# Fitting a minibinder to an acidic surface on a DUF551 protein

How does a small protein hold on to a surface crowded with negative charge? That is the problem posed by our target, a DUF551 domain-containing protein. The site is rich in aspartate and glutamate, with some nonpolar side chains among them, and much of it lies in loops. Carboxylates are comfortable in water, so a binder that covers them has to offer something in return.

Here is the target sequence: MKWNKLTVRELTKEEQEEYGYETLWDGPLPELDEEVLVTYPLSSGEFVDTFIDTWVDFEVGLGFENTDNDVIYWMELPKYNGELDD

And here is our starting design, a minibinder of 92 residues: SPRRLRTARDVIRFVRENAPDPRLRNVEVLMLVERDNVVGVILEDRRGDHWYLRVEYPAGDDSDDALPLSFRVRYLGGRLPRPVRQYLRRNR

Co-folded model of the target and the binder:
């Protein structure tokens, strides 16, 4: 399974004037309104238990609803087909 | 009364009428922005917790009587997302 890494990049003053944002997410982005598995490192270097969060356009910028760390890892939810046992 | 969300009063009426959570009956509107056919709203309830309301309207219908195609109300908690905090800082 492949985790995607997102980091927060500060925009230069010139970029902020052009785009109107102070920061951007750097890395592969989920689709809007997609629920994904999320984790992030603590200062200890350990990762929190994975949880589900939603990637949202707040109209003033993109982000997760409940996760706002400077470094975030996410992956697509595993898809259960419902036909594993008979 | 108008259906399009233009003011904080419009928003407060809308959530009282359409969102069943009692915490949304008495809210303050911290952010109200419209971009294209979408209105995005950040609400603060009496406990200081935040909510995100997103309302989508039919494209090309800018009338005050436009009916929303969809809306969502999502609980955010006590902390605001980074882009919202940055927006509010710039627009104080």
């Amino acid at each position: 399974m492949k985790w995607n890494k997102l980091t927060v990049r500060e925009l230069t003053k010139e970029e902020q004037e052009e785009y109107g944002y102070e920061t951007l997410w750097d890395g592969p982005l989920p689709e809007l309104d997609e629920e994904v598995l999320v984790t992030y490192p603590l200062s200890s270097g350990e990762f929190v238990d994975t949880f589900i969060d939603t990637w949202v356009d707040f109209e003033v910028g993109l982000g997760f609803e409940n996760t706002d760390n400077d470094v975030i890892y996410w992956m697509e939810l595993p898809k259960y087909n419902g036909e594993l046992d008979d | 009364s108008p259906r399009r969300l233009r003011t904080a009063r419009d928003v407060i009426r809308f959530v009282r009428e359409n969102a069943p959570d009692p915490r949304l009956r008495n809210v303050e509107v911290l952010m109200l922005v419209e971009r294209d056919n979408v209105v995005g709203v950040i609400l603060e309830d009496r406990r200081g917790d935040h909510w995100y309301l997103r309302v989508e309207y039919p494209a090309g219908d800018d009338s005050d009587d436009a009916l929303p195609l969809s809306f969502r109300v999502r609980y955010l908690g006590g902390r605001l997302p980074r882009p919202v905090r940055q927006y509010l800082r710039r627009n104080r």

Every structure and outcome we discuss is a computed prediction, and none has been tested at the bench. Each variant makes a single change to the working design, meaning the best one found up to that point.

## V33A

We begin on the binder's first strand, where Val33 rests against the target's Glu59 and Val60. With V33A, the modelled complex seems more loosely bound. Alanine only grazes those residues, and the binder's Arg90 also loses its links to target Gly20 and Glu22. A lone methyl group is probably too short to fill the space, so we keep valine.

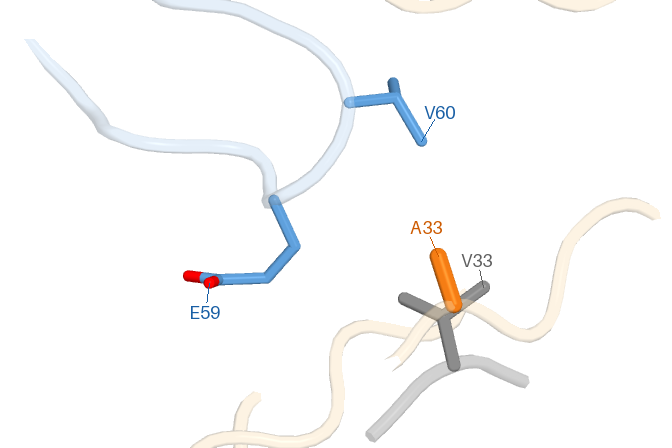
V33A beside target Glu59 and Val60, with the old side chain in gray, the new one in orange and target residues in blue. Here and below, any dashes link polar atoms that lie close in one sampled model; a bond that most other predictions lack is treated as absent in the text.

## L76K

Leu76, on the binder's fourth strand, lies against target Phe58 and Glu65. Consider L76K, which is predicted to worsen binding greatly. No reliable arrangement of the complex emerges, so we have no new contacts to read. Lysine might seem a natural partner for a glutamate, but burying its charge beside a phenyl ring may cost more than that pairing returns.

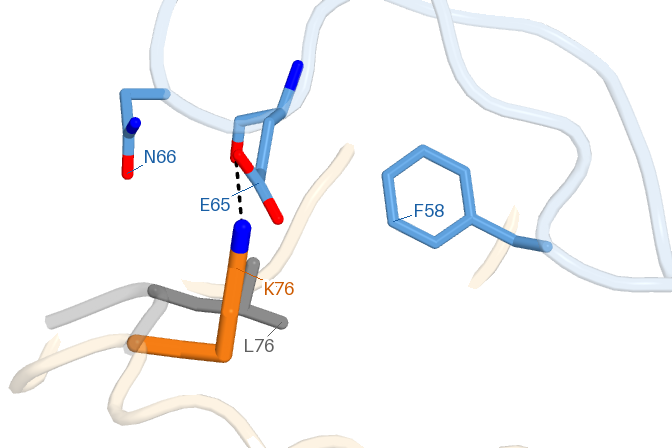
L76K with target Phe58, Glu65 and Asn66.

## P81R

Pro81 sits in the loop before the binder's second helix and touches target Phe58. In the P81R variant, the predicted interaction with the target is severely weakened. Again the binder cannot be placed with confidence. Proline's compact ring may both shape the loop and fit the aromatic surface, jobs that a long, flexible arginine would do poorly.

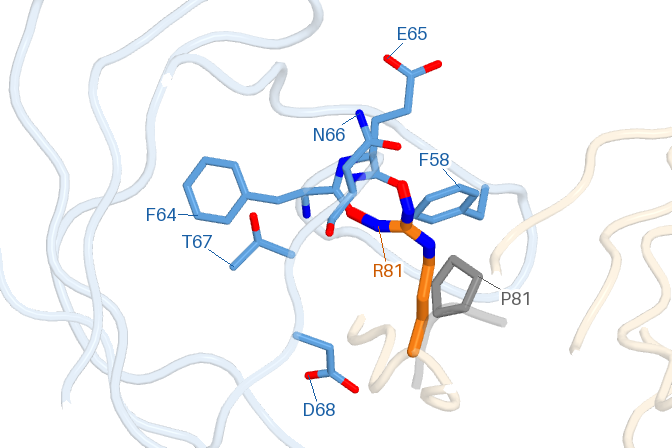
P81R with target Phe58 and the stretch from Phe64 to Asp68.

## L80V

Next door in the binder, Leu80 makes only glancing contact with target Asp68. With L80V, the complex is expected to be more loosely bound. Valine has no lasting contact with the target, but so little is lost that the contacts do not explain the result. Perhaps its branching near the backbone disturbs the loop.

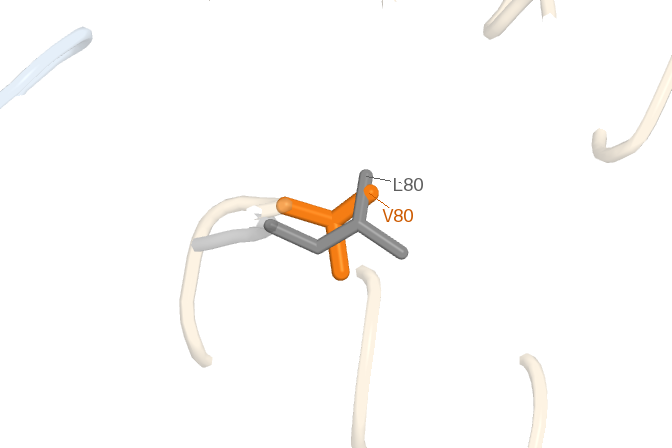
L80V, with no target residue near enough to be drawn.

## R72M

On the binder's fourth strand, Arg72 forms a salt bridge with target Asp33. Consider R72M, which tends to worsen computed binding. Methionine is fairly long but uncharged, and it finds no regular partner. The likely cost is that the salt bridge disappears and nothing replaces it.

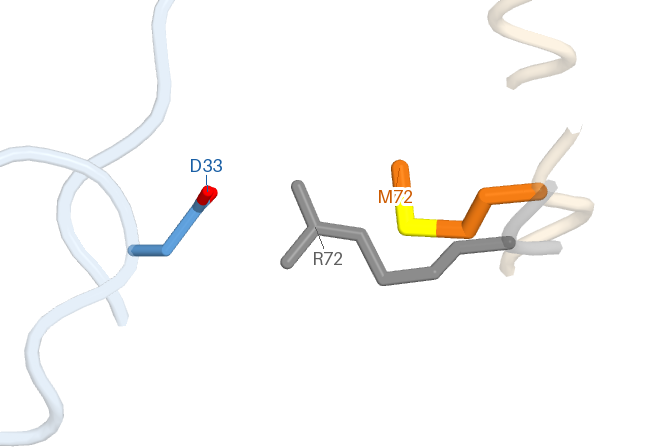
R72M beside target Asp33.

## Y87F

Tyr87, on the binder's second helix, leans on target Val60. In the Y87F variant, the modelled interaction is essentially preserved. Phenylalanine makes the same contact, which suggests that the hydroxyl contributes little. With no clear gain, the working design keeps tyrosine.

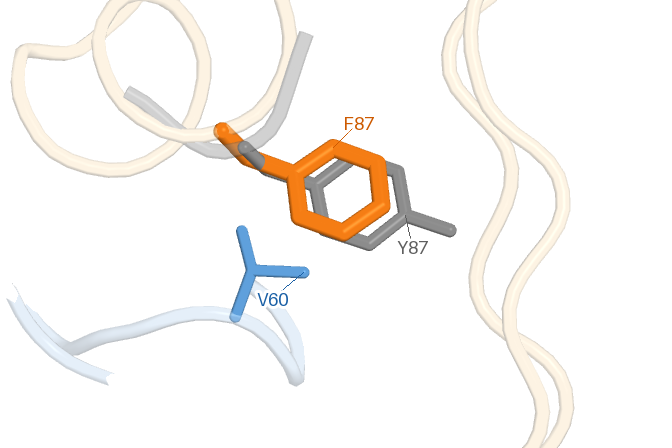
Y87F beside target Val60.

## M31T

Met31 reaches the same target valine from the binder's first strand. With M31T, the predicted complex seems far more loosely bound. Threonine does not stay in touch with the target, and the losses spread: binder Leu76, Pro83 and Arg90 lose contacts with target Glu65, Val60 and Gly20, respectively. Methionine's nonpolar reach may help seat the whole binder.

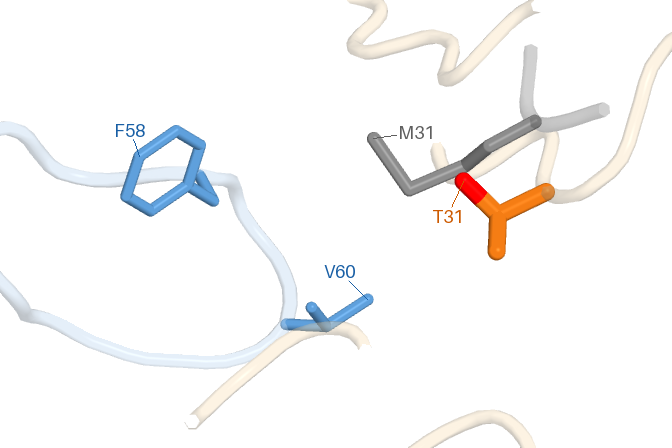
M31T with target Phe58 and Val60.

## R72D

We return to binder Arg72 and its salt bridge with target Asp33. Consider R72D, a charge reversal, which is predicted to leave binding about where it was. Aspartate makes no persistent contact, but the binder's Arg74 now pairs with target Asp33. That replacement, absent with methionine, may explain why the two changes fare differently. We retain Arg72.

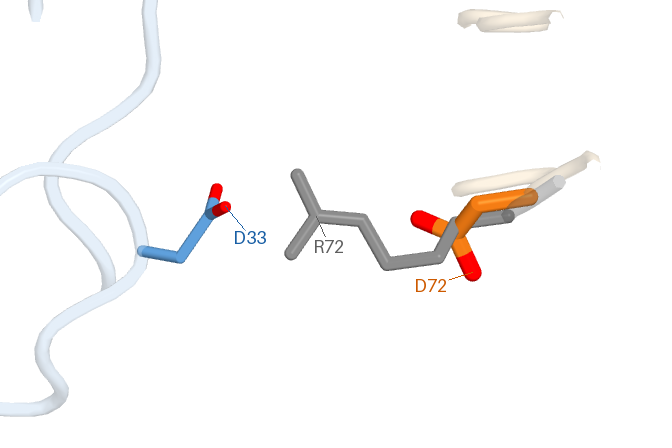
R72D beside target Asp33.

## R79N

Arg79, in the binder's loop, just brushes target Asp68. In the R79N variant, the computed interaction is strengthened. Asparagine has no consistent target partner in this model, so direct contacts do not account for the gain, though it might suit the loop's shape better. R79N enters the working design.

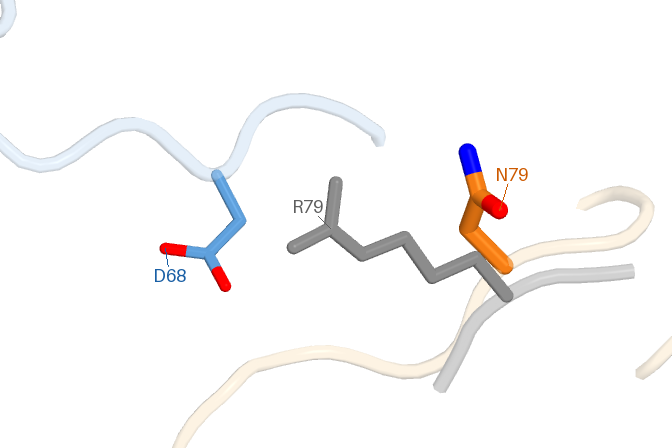
R79N beside target Asp68.

## Y87E

On this new background we revisit binder Tyr87, which rests on target Val60. With Y87E, the modelled complex seems much more loosely bound. Glutamate still touches the valine, and binder Arg74 even gains a salt bridge to target Asp33. Since phenylalanine is tolerated here, the likely trouble is trading an aromatic ring for a negative charge next to a nonpolar residue on an acidic surface. Tyrosine stays.

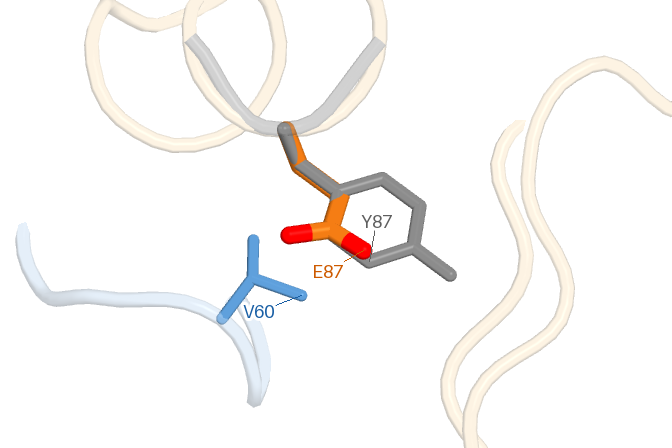
Y87E beside target Val60.

## R82E

Arg82, early in the binder's second helix, lies against target Val8 and forms salt bridges with target Asp68 and Asp70. Consider R82E, which sharply worsens predicted binding. The bridges vanish, and the new carboxylate sits close to that of Asp68. Added contacts elsewhere, with target Tyr21, Glu22 and Thr23, apparently cannot make up for turning attraction into repulsion.

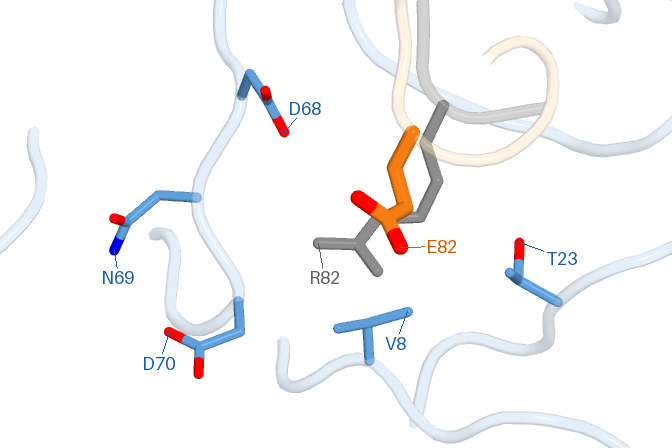
R82E with target Val8, Thr23, Asp68, Asn69 and Asp70.

## P83N

The binder's next residue, Pro83, nestles against target Val60, Gly61 and Leu62. In the P83N variant, the interaction is predicted to weaken. Asparagine keeps the Gly61 contact and hydrogen bonds to target Thr23, which binder Arg82 now touches too, but it gives up the valine and leucine. Here a nonpolar fit appears to be worth more than a new hydrogen bond.

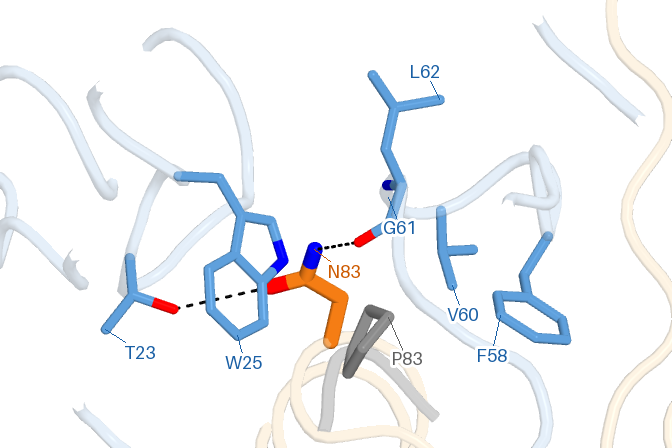
P83N with target Thr23, Trp25, Phe58, Val60, Gly61 and Leu62.

## R54K

Arg54, on the binder's third strand, forms a salt bridge with target Glu59. With R54K, the computed complex seems about as tightly bound. Lysine keeps the bridge and adds a hydrogen bond to the backbone of target Asp57, while binder Leu76 slips off target Phe58. Either positive side chain seems to serve, and we stay with arginine.

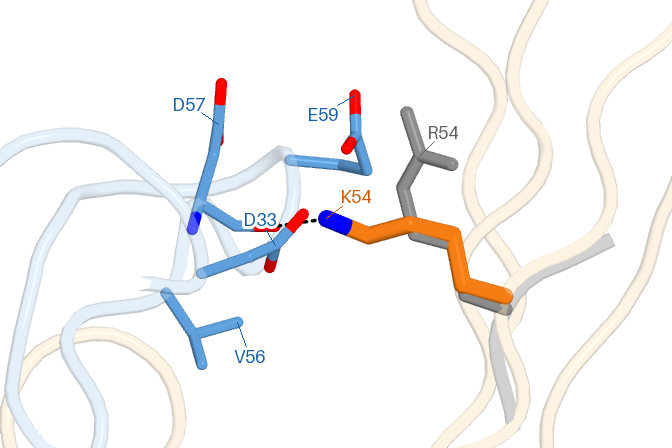
R54K with target Asp33, Val56, Asp57 and Glu59.

## Q86A

Gln86, on the binder's second helix, hydrogen bonds to target Thr23. Consider Q86A, which tends to improve modelled binding. Alanine settles against target Glu10 and Glu22, and its neighbors gain contacts as well. Binder Arg82 forms a salt bridge with target Glu10, binder Tyr87 meets target Glu22, and binder Arg90 hydrogen bonds to the backbone of target Leu11. A small, helix-favoring residue plausibly lets this helix sit closer. We carry Q86A forward alongside R79N.

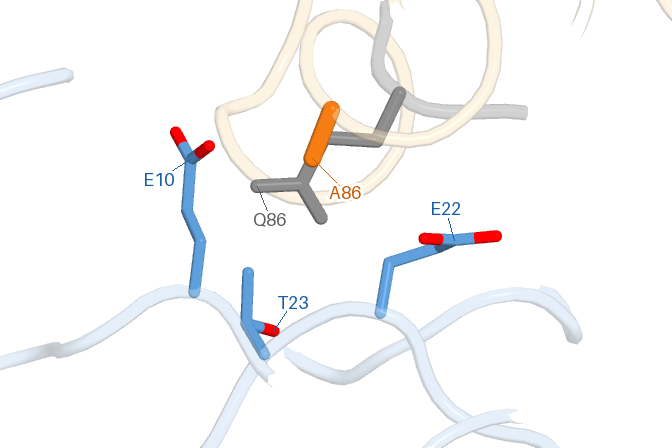
Q86A with target Glu10, Glu22 and Thr23.

## Y75D

Tyr75, on the binder's fourth strand, has no sustained contact with the target. In the Y75D variant, the predicted interaction is strengthened. Asp75 makes a backbone hydrogen bond with target Asn66. Binder Val33 and Tyr52 gain contacts with target Glu59, including a hydrogen bond from Tyr52, while binder Pro83 loses touch with target Gly63. The benefit may come from a shift in how the sheet sits, more than from the added charge. Y75D joins the working design.

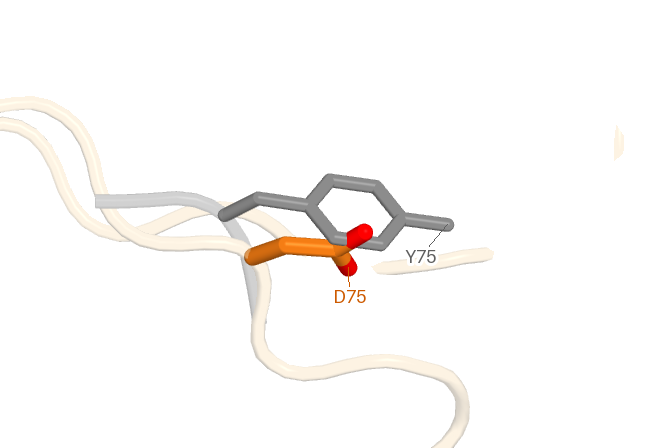
Y75D, with no target residue near enough to be drawn.

## G40Y

Gly40, on the binder's second strand, lies just within reach of target Glu59. With G40Y, the complex is expected to be far more loosely bound. The modelling yields no trustworthy placement, so we can only infer that a bulky ring crowds a spot where the target's loop approaches the sheet. Glycine stays.

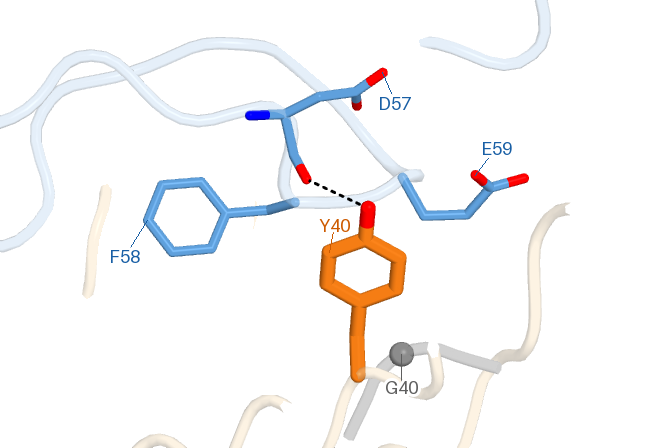
G40Y with target Asp57, Phe58 and Glu59.

## R79N+Q86A+Y75D

The best design overall carries R79N+Q86A+Y75D. It is predicted to bind far better than the starting design, and its interface is modelled with confidence. In this complex, binder Asn79 does have partners: it hydrogen bonds to the backbone of target Glu65 and lies against target Asn66 and Thr67.

Here is its sequence: SPRRLRTARDVIRFVRENAPDPRLRNVEVLMLVERDNVVGVILEDRRGDHWYLRVEYPAGDDSDDALPLSFRVRDLGGNLPRPVRAYLRRNR

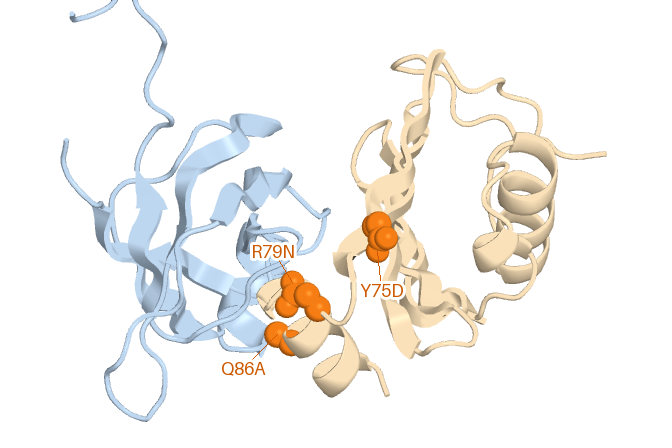
The whole final complex, with the target in pale blue, the binder in pale orange and the side chains of R79N+Q86A+Y75D as orange spheres.

So what does this target want? The predictions favor a close nonpolar fit around its Phe58 and Val60. On the binder, that means the reach of Met31, the bulk of Val33, the compact rings of Pro81 and Pro83, and an aromatic residue at position 87, with leucine preferred to lysine at nearby position 76.

Around that patch, they favor positive side chains placed where they can pair with carboxylates. Binder Arg82, facing target Glu10, Asp68 and Asp70, is the clearest case. Arginine or lysine serves at binder position 54, and target Asp33 seems to want a partner from binder position 72 or 74. They also favor a small alanine at binder position 86, asparagine at 79 and aspartate at 75, so an acidic target does not simply reward more positive charge.

What they advise against is trimming the nonpolar contacts or making them polar or charged, swapping the binder's Leu80 for valine, pointing a carboxylate at target Asp68, and putting a bulky ring where the binder has Gly40.